Antibody variants against an MmcQ/YjbR family protein

The surface that the antibody covered on its target, an MmcQ/YjbR family DNA-binding protein from Rhodobacterales, was built largely from loops, with strands and helices supplying the rest. It mixed aromatic and other nonpolar side chains with several basic residues and a small acidic patch. The binder was an Fv, made of the variable domains of a heavy chain (HC) and a light chain (LC). Every structure here was computed, and every statement about binding was inferred from those models rather than measured.

Target sequence: MQPMMVQMLFMSEEVASPAAAGNGFAEPLDRGATPPQSWPMDRSTVSRLCAALPGALLDHPWDEGHDAWKIGGKIFALVGASGHGVTVKCPDVETAALLIETGRAERAPYMHRSWVLLPFGPDLAEDEAEHRITVSYRLIREALPRRIRETL

Starting design: VH: QVQLQQSGPRLVRPSQTLSLTCAISGDSITSSGYSWSWIRQSPSRGLEWLGRTNFDRRVYNDYAVSVKSRITVNPDTSRNQFTLQLNSVTPEDTALYYCARLELAEPGEIIDYWGQGTLVTVSS VL: QSALTQPASVSGSPGQSITISCTGTSSDVGKLIFVTWYQQHPDKAPKVLLYYVNHRASGVSSRFSGSKSGNTASLTISGLQAEDQADYHCSSVIKDGLYVFGGGTKLTVL

A model of the two together, with the target as the first chain:
């Protein structure tokens, strides 16, 4: 059975560019004792989570300061120049639609309907974001041609 | 090896329905990670994506705005094929019609397999 | 009228570099984040060259490169060869995940 494929195009012989930073909130229990954090997730936290995934590489395929996190040349997580949130692939259109209907995600308007934007804010916990990023990573990795998968 | 084999009439009268079939071999129309499209090409408009059917636990169809009031793309899983129906055709619908497979892992769309093409003339 | 505009034709001599543009003409095409280039020889279906603006498809010569500035994407062919004579099409995704093609550009190798 073929792995789930998304409407993303990336077989890659590409060039990389430097990264940019974003904003987030933390879930504070002791605000005065730890370094300040606003929200649980921001661009820098996405970068830490993505960089920990085997074979993940950061790229900037566009001039507008987007962070494109790739496995085998294919994007699995995207942070836009504004740092508003992280865009990831869901397992199917039904999952994406549910997240949007319940207010947990937004439509990613220039991607297949199985992709969603997870907006940064007080309601996006790091463990939820890590889960959805990891799911996206696995979906994209498993869809790679075997010859590419075997080199990772 | 994936192959897309087209069939259907090459001459259609104005106001009638253009109907084409694309038979798939070497893959299943229900394969995850792909969608199935109709694209046409004419000298005046170049390549024009018309619509697609994709499988994701159930069928989801998307159609180009320019034709969405007239088009239907129907999958037939039992015959491993999909059809184009374009209603109320005019001479402006004369074109070379392709069916195609689109890789869904690729935002911005890669079409990796094309049918052989069917030149359809709409004329009285 | 396509939401993506390409010049109708370009020409160049062997060994030269040429550039083909693809310009978004409406807000529906967004910032051209996902631009794909296809090469089409006569009587054949198109074949992908580049995706994500500047990523070469497997087996495509490094003579083909892509770039983007604002709402214009560009395909550059360096070291032009006779076999490069073909039609070139750009495509992108508009809002709601729908597809659009440019009008196509005929490249003549002189």
């Amino acid at each position: 059975m073929q792995p789930m494929m998304v409407q993303m195009l990336f077989m890659s012989e590409e060039v990389a560019s430097p990264a940019a930073a974003g904003n987030g909130f933390a879930e504070p229990l002791d605000r005065g004792a730890t370094p300040p954090q606003s929200w649980p997730m921001d661009r820098s936290t996405v970068s830490r989570l993505c960089a920990a995934l085997p074979g993940a590489l950061l790229d900037h395929p566009w001039d507008e300061g987007h962070d494109a996190w790739k496995i085998g040349g294919k994007i699995f997580a995207l942070v836009g120049a504004s740092g508003h949130g992280v865009t990831v692939k869901c397992p199917d259109v039904e999952t994406a639609a549910l997240l949007i209907e319940t207010g947990r995600a937004e439509r990613a308007p220039y991607m297949h309907r199985s992709w969603v934007l997870l907006p940064f804010g007080p309601d996006l916990a790091e463990d939820e974001a890590e889960h959805r990023i990891t799911v996206s990573y696995r979906l994209i990795r498993e869809a790679l041609p075997r010859r590419i998968r075997e080199t990772l | 090896q994936v192959q897309l084999q087209q069939s259907g009439p090459r001459l259609v009268r104005p106001s009638q329905t253009l109907s084409l079939t694309c038979a798939i071999s070497g893959d299943s129309i229900t394969s995850s990670g792909y969608s199935w499209s109709w694209i046409r090409q004419s000298p005046s408009r170049g390549l024009e994506w018309l619509g697609r059917t994709n499988f994701d636990r159930r069928v989801y169809n998307d159609y180009a705005v320019s034709v969405k009031s007239r088009i239907t793309v129907n999958p037939d899983t039992s015959r491993n094929q999909f059809t184009l129906q374009l209603n109320s055709v005019t001479p402006e619908d004369t074109a070379l019609y392709y069916c195609a497979r689109l890789e869904l892992a690729e935002p911005g769309e890669i079409i990796d397999y094309w049918g052989q093409g069917t030149l359809v003339t709409v004329s009285s | 009228q396509s939401a993506l505009t390409q010049p109708a034709s370009v020409s160049g001599s062997p060994g030269q570099s040429i550039t083909i543009s693809c310009t978004g003409t409406s807000s529906d095409v967004g910032k051209l984040i996902f631009v794909t280039w296809y090469q089409q020889h006569p009587d054949k279906a198109p074949k992908v060259l580049l995706y994500y603006v500047n990523h070469r498809a497997s087996g495509v010569s490094s003579r083909f490169s892509g770039s983007k500035s604002g709402n214009t994407a560009s395909l550059t062919i360096s070291g032009l060869q006779a076999e490069d004579q073909a039609d070139y099409h750009c495509s992108s995704v508009i809002k709601d995940g729908l597809y659009v093609f440019g009008g196509g550009t005929k490249l003549t190798v002189l």

Residues are numbered sequentially along each chain, not by an antibody scheme. Antibody residues carry the prefix HC or LC, and residues without a prefix belong to the target. Each candidate was made from the running best, initially the starting design, and compared with it.

The first candidate carried HC N54Y, in CDR-H2, where the asparagine only grazed H112 in a target loop. The mutation probably improved binding, according to the prediction, and was carried forward. The tyrosine both hydrogen-bonded to H112 and packed against it, and the antibody shifted on the target. The longer aromatic side chain likely spanned a gap that asparagine had left open.

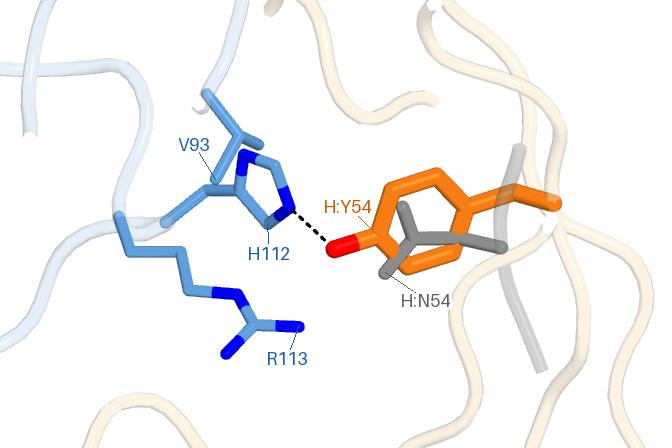
HC N54Y is shown with V93, H112 and R113, with the old side chain in gray, the new one in orange and target residues in blue. The close-ups each come from a single predicted structure, whose polar contacts are dashed; the discussion ignores those that don't recur across predictions.

HC D56N altered a CDR-H2 aspartate that lay against D92 and V93 and hydrogen-bonded to the V93 backbone, despite sharing the negative charge of D92. Taken alone, this variant was predicted to bind less tightly than the running best and was set aside. The pose shifted, and the asparagine bonded to the P91 backbone instead, keeping its contact with D92 but leaving V93. The hold on V93 was apparently worth more than relief from charge repulsion.

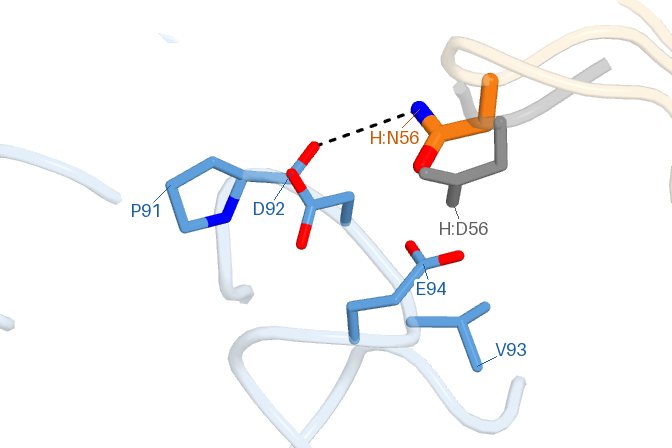
HC D56N is shown with P91, D92, V93 and E94.

LC V29A shortened a CDR-L1 valine that made only glancing contact with Y110. Against the running best, the computed outcome was flat for binding, and the valine stayed. Alanine remained at the fringe of Y110, while LC K31 gained packing on that ring and LC K68 lost its contact with W62. The valine's extra bulk seemed to contribute little.

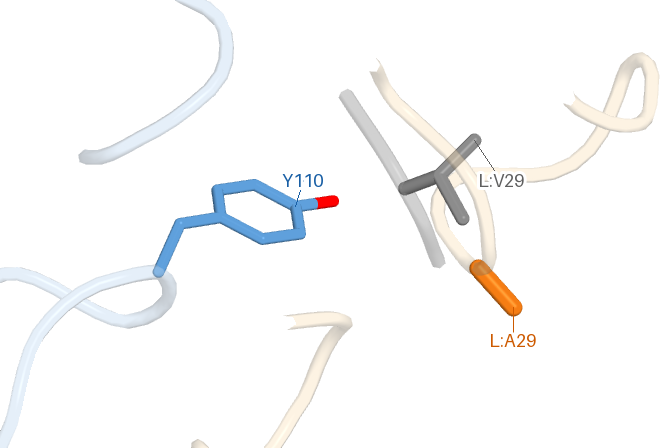
LC V29A is shown beside Y110.

LC V53F placed an aromatic ring in CDR-L2, where the valine had rested on W62. In the model it probably impaired binding, and it was dropped. The phenylalanine lay on P61 instead, the pose moved, and HC Y60 lost contact with R113. The ring may have been too large for the space beside W62.

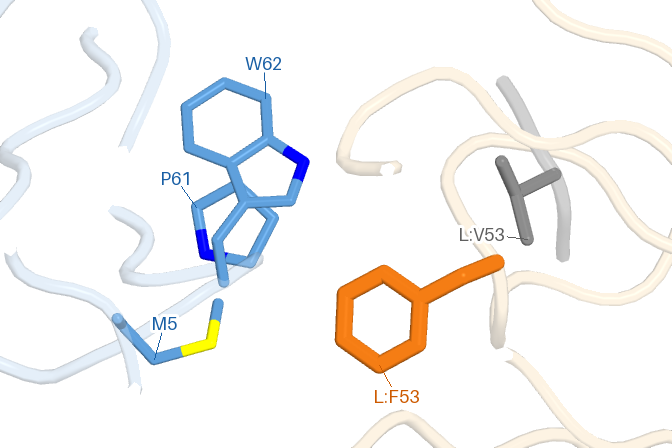
LC V53F is shown with M5, P61 and W62.

HC Y60R replaced a CDR-H2 tyrosine that lay against V93 and R113. On its own, the variant was expected to bind about as tightly as the running best and was not adopted. Arginine kept the V93 contact and formed a salt bridge with E94, but it also brought positive charge close to R113. The attraction and repulsion may have roughly cancelled.

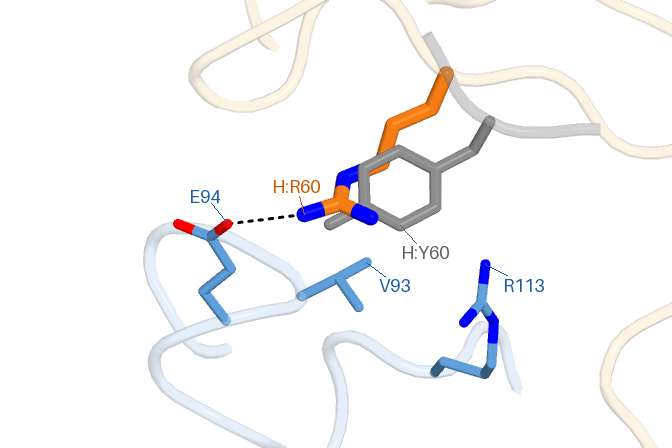
HC Y60R is shown with V93, E94 and R113.

LC V29M put a longer side chain at the CDR-L1 position bordering Y110. The computed comparison showed essentially no change in binding, so the running best stood. Methionine found no stable contact with the target. Since a smaller and a larger residue fared alike, this position probably lay outside the working interface.

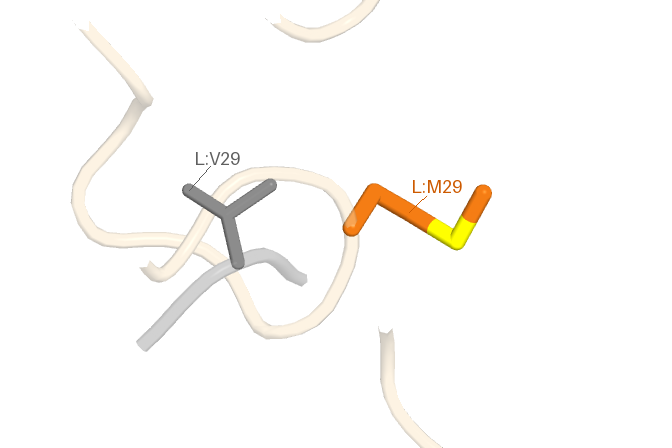
LC V29M is shown with the old binder laid onto the new pose and no target residue near enough to draw.

HC E109N + LC I94T changed both third CDRs. The glutamate had only brushed M111 and H112, and the isoleucine had only brushed Y110. The pair probably improved binding, as modelled, and both mutations joined the running best. The asparagine had no steady target contact and the threonine stayed marginal, but LC F34 now packed against Y110, and LC K95 formed a backbone-to-backbone hydrogen bond with it. The mutated residues' own contacts did not explain the gain. The loops may have settled better around Y110, though neither mutation could be credited separately.

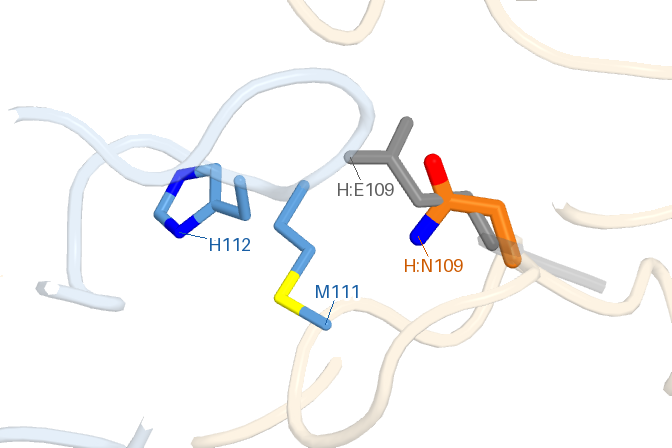
HC E109N is shown with M111 and H112.

HC Y54D + LC D96G replaced the tyrosine that packed against and hydrogen-bonded to H112, along with a CDR-L3 aspartate whose backbone bonded to R107. This variant was predicted to bind less tightly than the running best and was discarded. Both new residues kept those hydrogen bonds, but the packing on H112 disappeared. Elsewhere, HC R57 lost its packing on D92 and LC Y51 its bond to G73, while LC K68 gained a salt bridge with D63. Loss of the ring was a plausible cause, consistent with tyrosine's earlier advantage over asparagine, although the glycine could also have contributed.

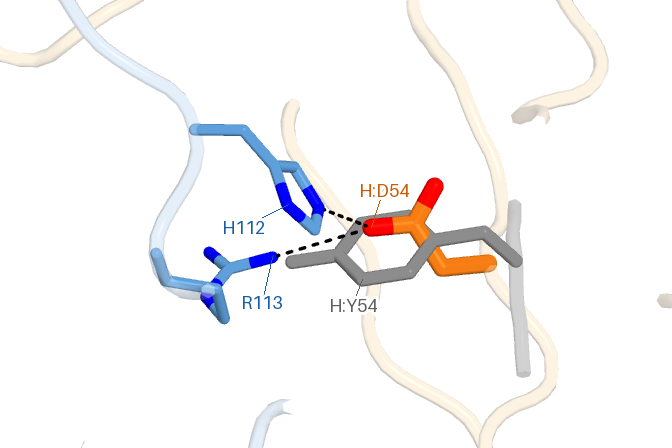
HC Y54D is shown with H112 and R113, with the old binder laid onto the new pose.

HC E106A trimmed a CDR-H3 glutamate that lay against K74 and formed a salt bridge with it. Against the running best, the computed outcome was positive for binding, and the mutation was kept. Alanine still packed against K74, and HC Y34 gained a hydrogen bond to the backbone of A143, in a target helix. An exposed salt bridge often barely repays the cost of stripping water from its charges. With HC E103 also available to pair with K74, this one may have been redundant.

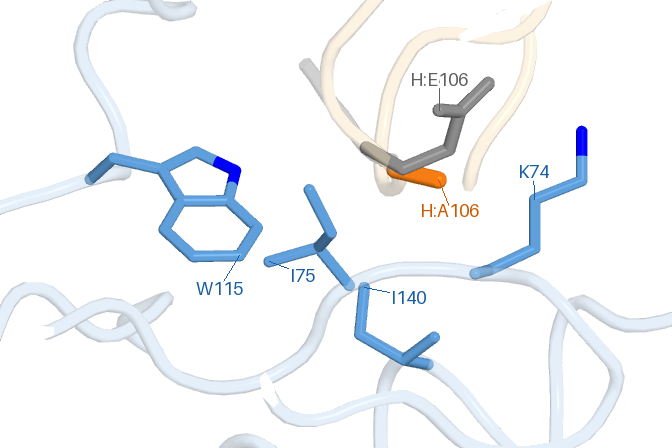
HC E106A is shown with K74, I75, W115 and I140.

LC S27W + LC G97V enlarged a CDR-L1 serine at the edge of Y110 and a CDR-L3 glycine that lightly touched R107, Y110 and M111. The pair probably made no difference to predicted binding and was not retained. Tryptophan made no lasting contact, whereas valine packed against Y110 and M111. Neighbouring residues gained contacts along the same target loop, although LC D96 lost its bond to R107. The contacts did not explain why these additions brought no benefit.

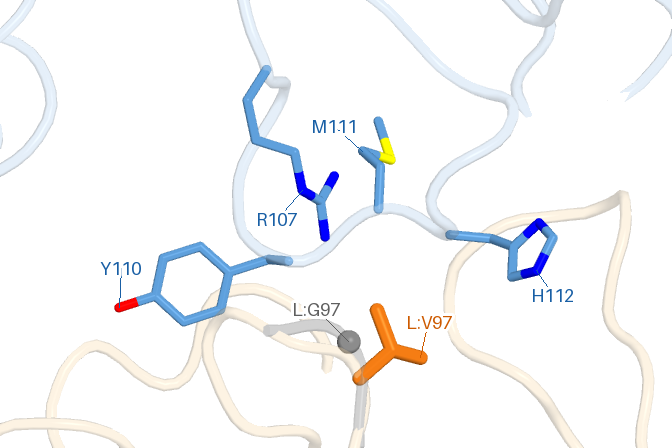
LC G97V is shown with R107, Y110, M111 and H112.

LC K95F replaced a CDR-L3 lysine that lay against Y110 and shared a backbone-to-backbone hydrogen bond with it. Taken alone, the variant was modelled as binding about as tightly as the running best, which kept its lysine. Phenylalanine preserved both interactions and added packing on P109. The useful contribution here probably came mostly from the main chain.

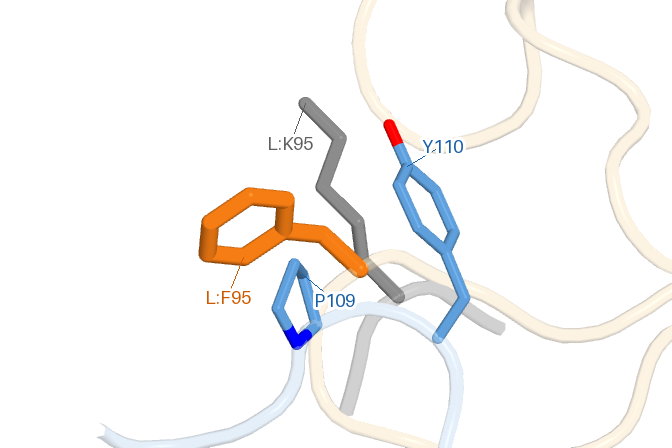
LC K95F is shown with P109 and Y110.

LC Y52N + LC D96W changed a CDR-L2 tyrosine that lay across K70, K74 and I75 and hydrogen-bonded to the I75 backbone, together with the aspartate whose backbone bonded to R107. The computed outcome was negative for binding, and the pair was rejected. Asparagine only skimmed P61 and I75, while tryptophan kept the backbone bond. HC Y34 also lost its bond to A143. Removing the tyrosine's broad contact with these strand residues was the likelier cause, but the two mutations were not tested apart.

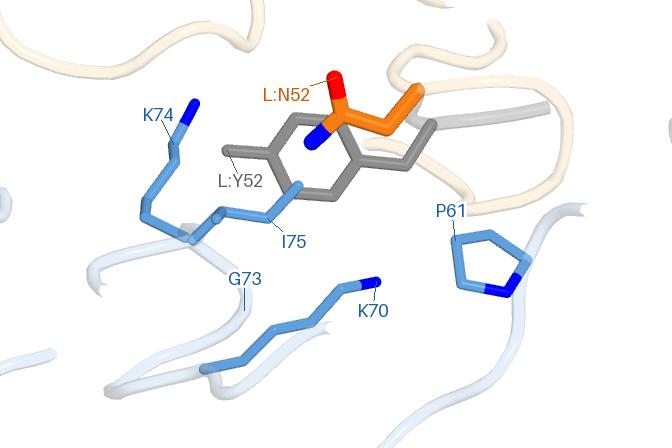
LC Y52N is shown with P61, K70, G73, K74 and I75.

LC K95Y put another aromatic residue in place of the lysine that engaged Y110 through packing and a main-chain bond. It probably left binding unchanged, by the prediction, and was not carried forward. Tyrosine retained those contacts and also reached P109 and V6. The similar results for three side chains supported the inference that their shared contacts with Y110 were sufficient.

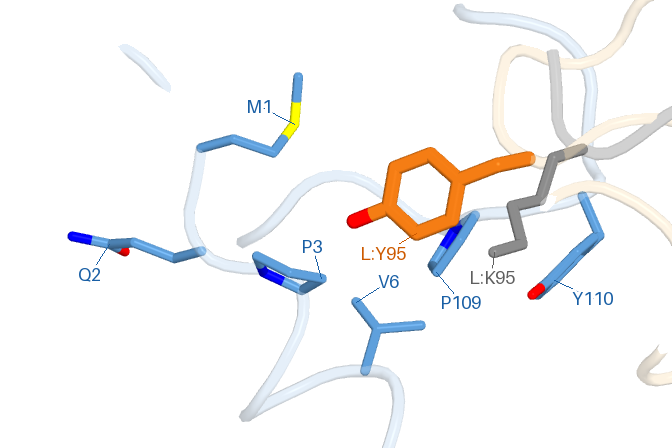
LC K95Y is shown with P109, Y110 and the N-terminal residues M1, Q2, P3 and V6.

LC F34M replaced a CDR-L1 phenylalanine that touched W62, Y110 and M111. By itself, this variant was expected to bind less tightly than the running best, so the phenylalanine stayed. Methionine held only W62, and LC H55 lost its packing on G73. Hydrophobic character alone seemed insufficient, and a broad, rigid ring was probably better at bridging the two target loops.

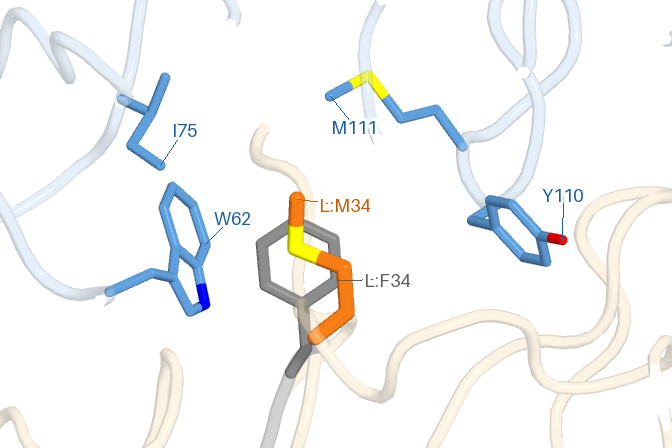
LC F34M is shown with W62, I75, Y110 and M111.

HC Y34I + LC Y51S exchanged two tyrosines. The first, in CDR-H1, hydrogen-bonded to the A143 backbone. The second, in the framework, bonded to the G73 backbone and lay against G73 and K74. Compared with the running best, the computed effect on binding was unfavourable, and neither mutation was kept. Neither replacement held a steady target contact, and LC H55 came away from G73. Both side chains were probably too short to reach the target, and isoleucine also lacked a hydroxyl, but the loss could not be divided between them.

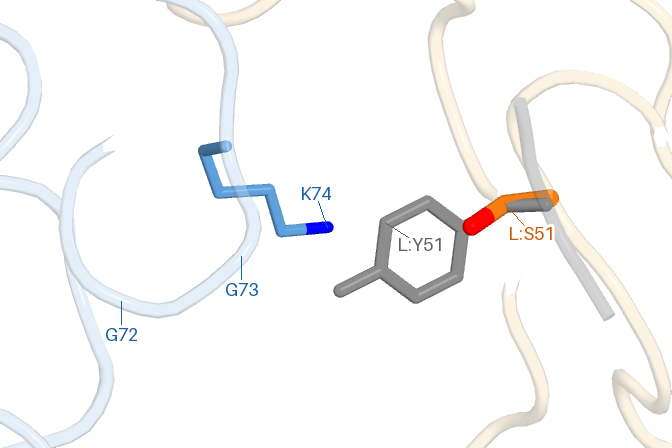
LC Y51S is shown with G72, G73 and K74.

HC E103T replaced the CDR-H3 glutamate that still formed a salt bridge with K74. It probably made no difference to modelled binding, and the running best was unchanged. Threonine scarcely reached K74, but HC I110 now packed against the lysine. Either that packing compensated or the salt bridge had been worth little.

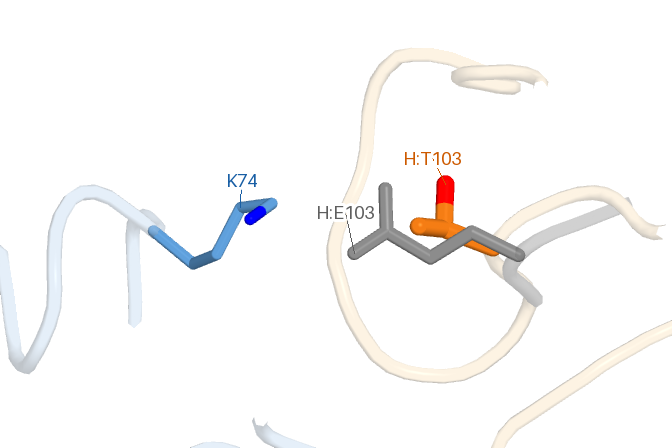
HC E103T is shown beside K74.

The best design overall carried HC N54Y + HC E106A + HC E109N + LC I94T. It was predicted to bind far better than the starting design, and its interface was modelled with confidence.

Final design: VH: QVQLQQSGPRLVRPSQTLSLTCAISGDSITSSGYSWSWIRQSPSRGLEWLGRTYFDRRVYNDYAVSVKSRITVNPDTSRNQFTLQLNSVTPEDTALYYCARLELAAPGNIIDYWGQGTLVTVSS VL: QSALTQPASVSGSPGQSITISCTGTSSDVGKLIFVTWYQQHPDKAPKVLLYYVNHRASGVSSRFSGSKSGNTASLTISGLQAEDQADYHCSSVTKDGLYVFGGGTKLTVL

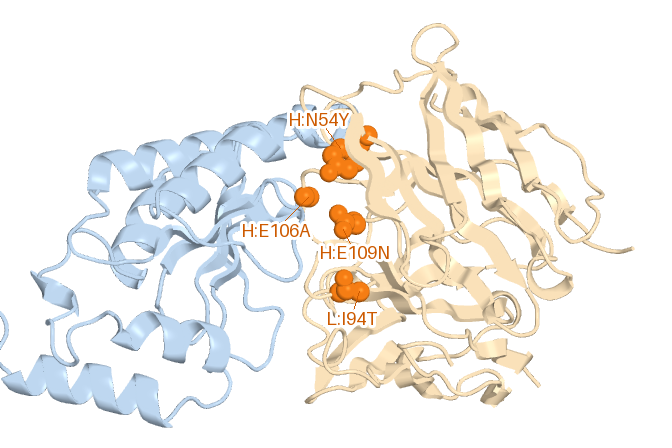
The whole final complex is shown with the target in pale blue, the binder in pale orange and the side chains that differ from the start as orange spheres.

The predictions favoured aromatic side chains that packed broadly, often while also making a hydrogen bond. These were HC Y54 on H112, LC F34 across W62, Y110 and M111, and, on the less direct evidence of paired mutations, LC Y51 and LC Y52 along G73 to I75. HC Y34 at A143 may also have helped. At the acidic patch, they preferred aspartate to asparagine at HC 56, bonded to the V93 backbone, while HC R57, which was never varied, paired with D92 and E94. Near K74 they favoured a small, neutral residue at HC 106 and did not require a charge at HC 103. Asparagine at HC 109 and threonine at LC 94 were favoured as a pair.

The models argued against a bulky ring at LC 53 and against exchanging the contacting aromatics for smaller or more flexible residues. LC 29 and LC 95 tolerated the substitutions tried, as did HC 60, but none brought a predicted gain. On this surface, an added contact or salt bridge was not enough by itself to make a better predicted binder.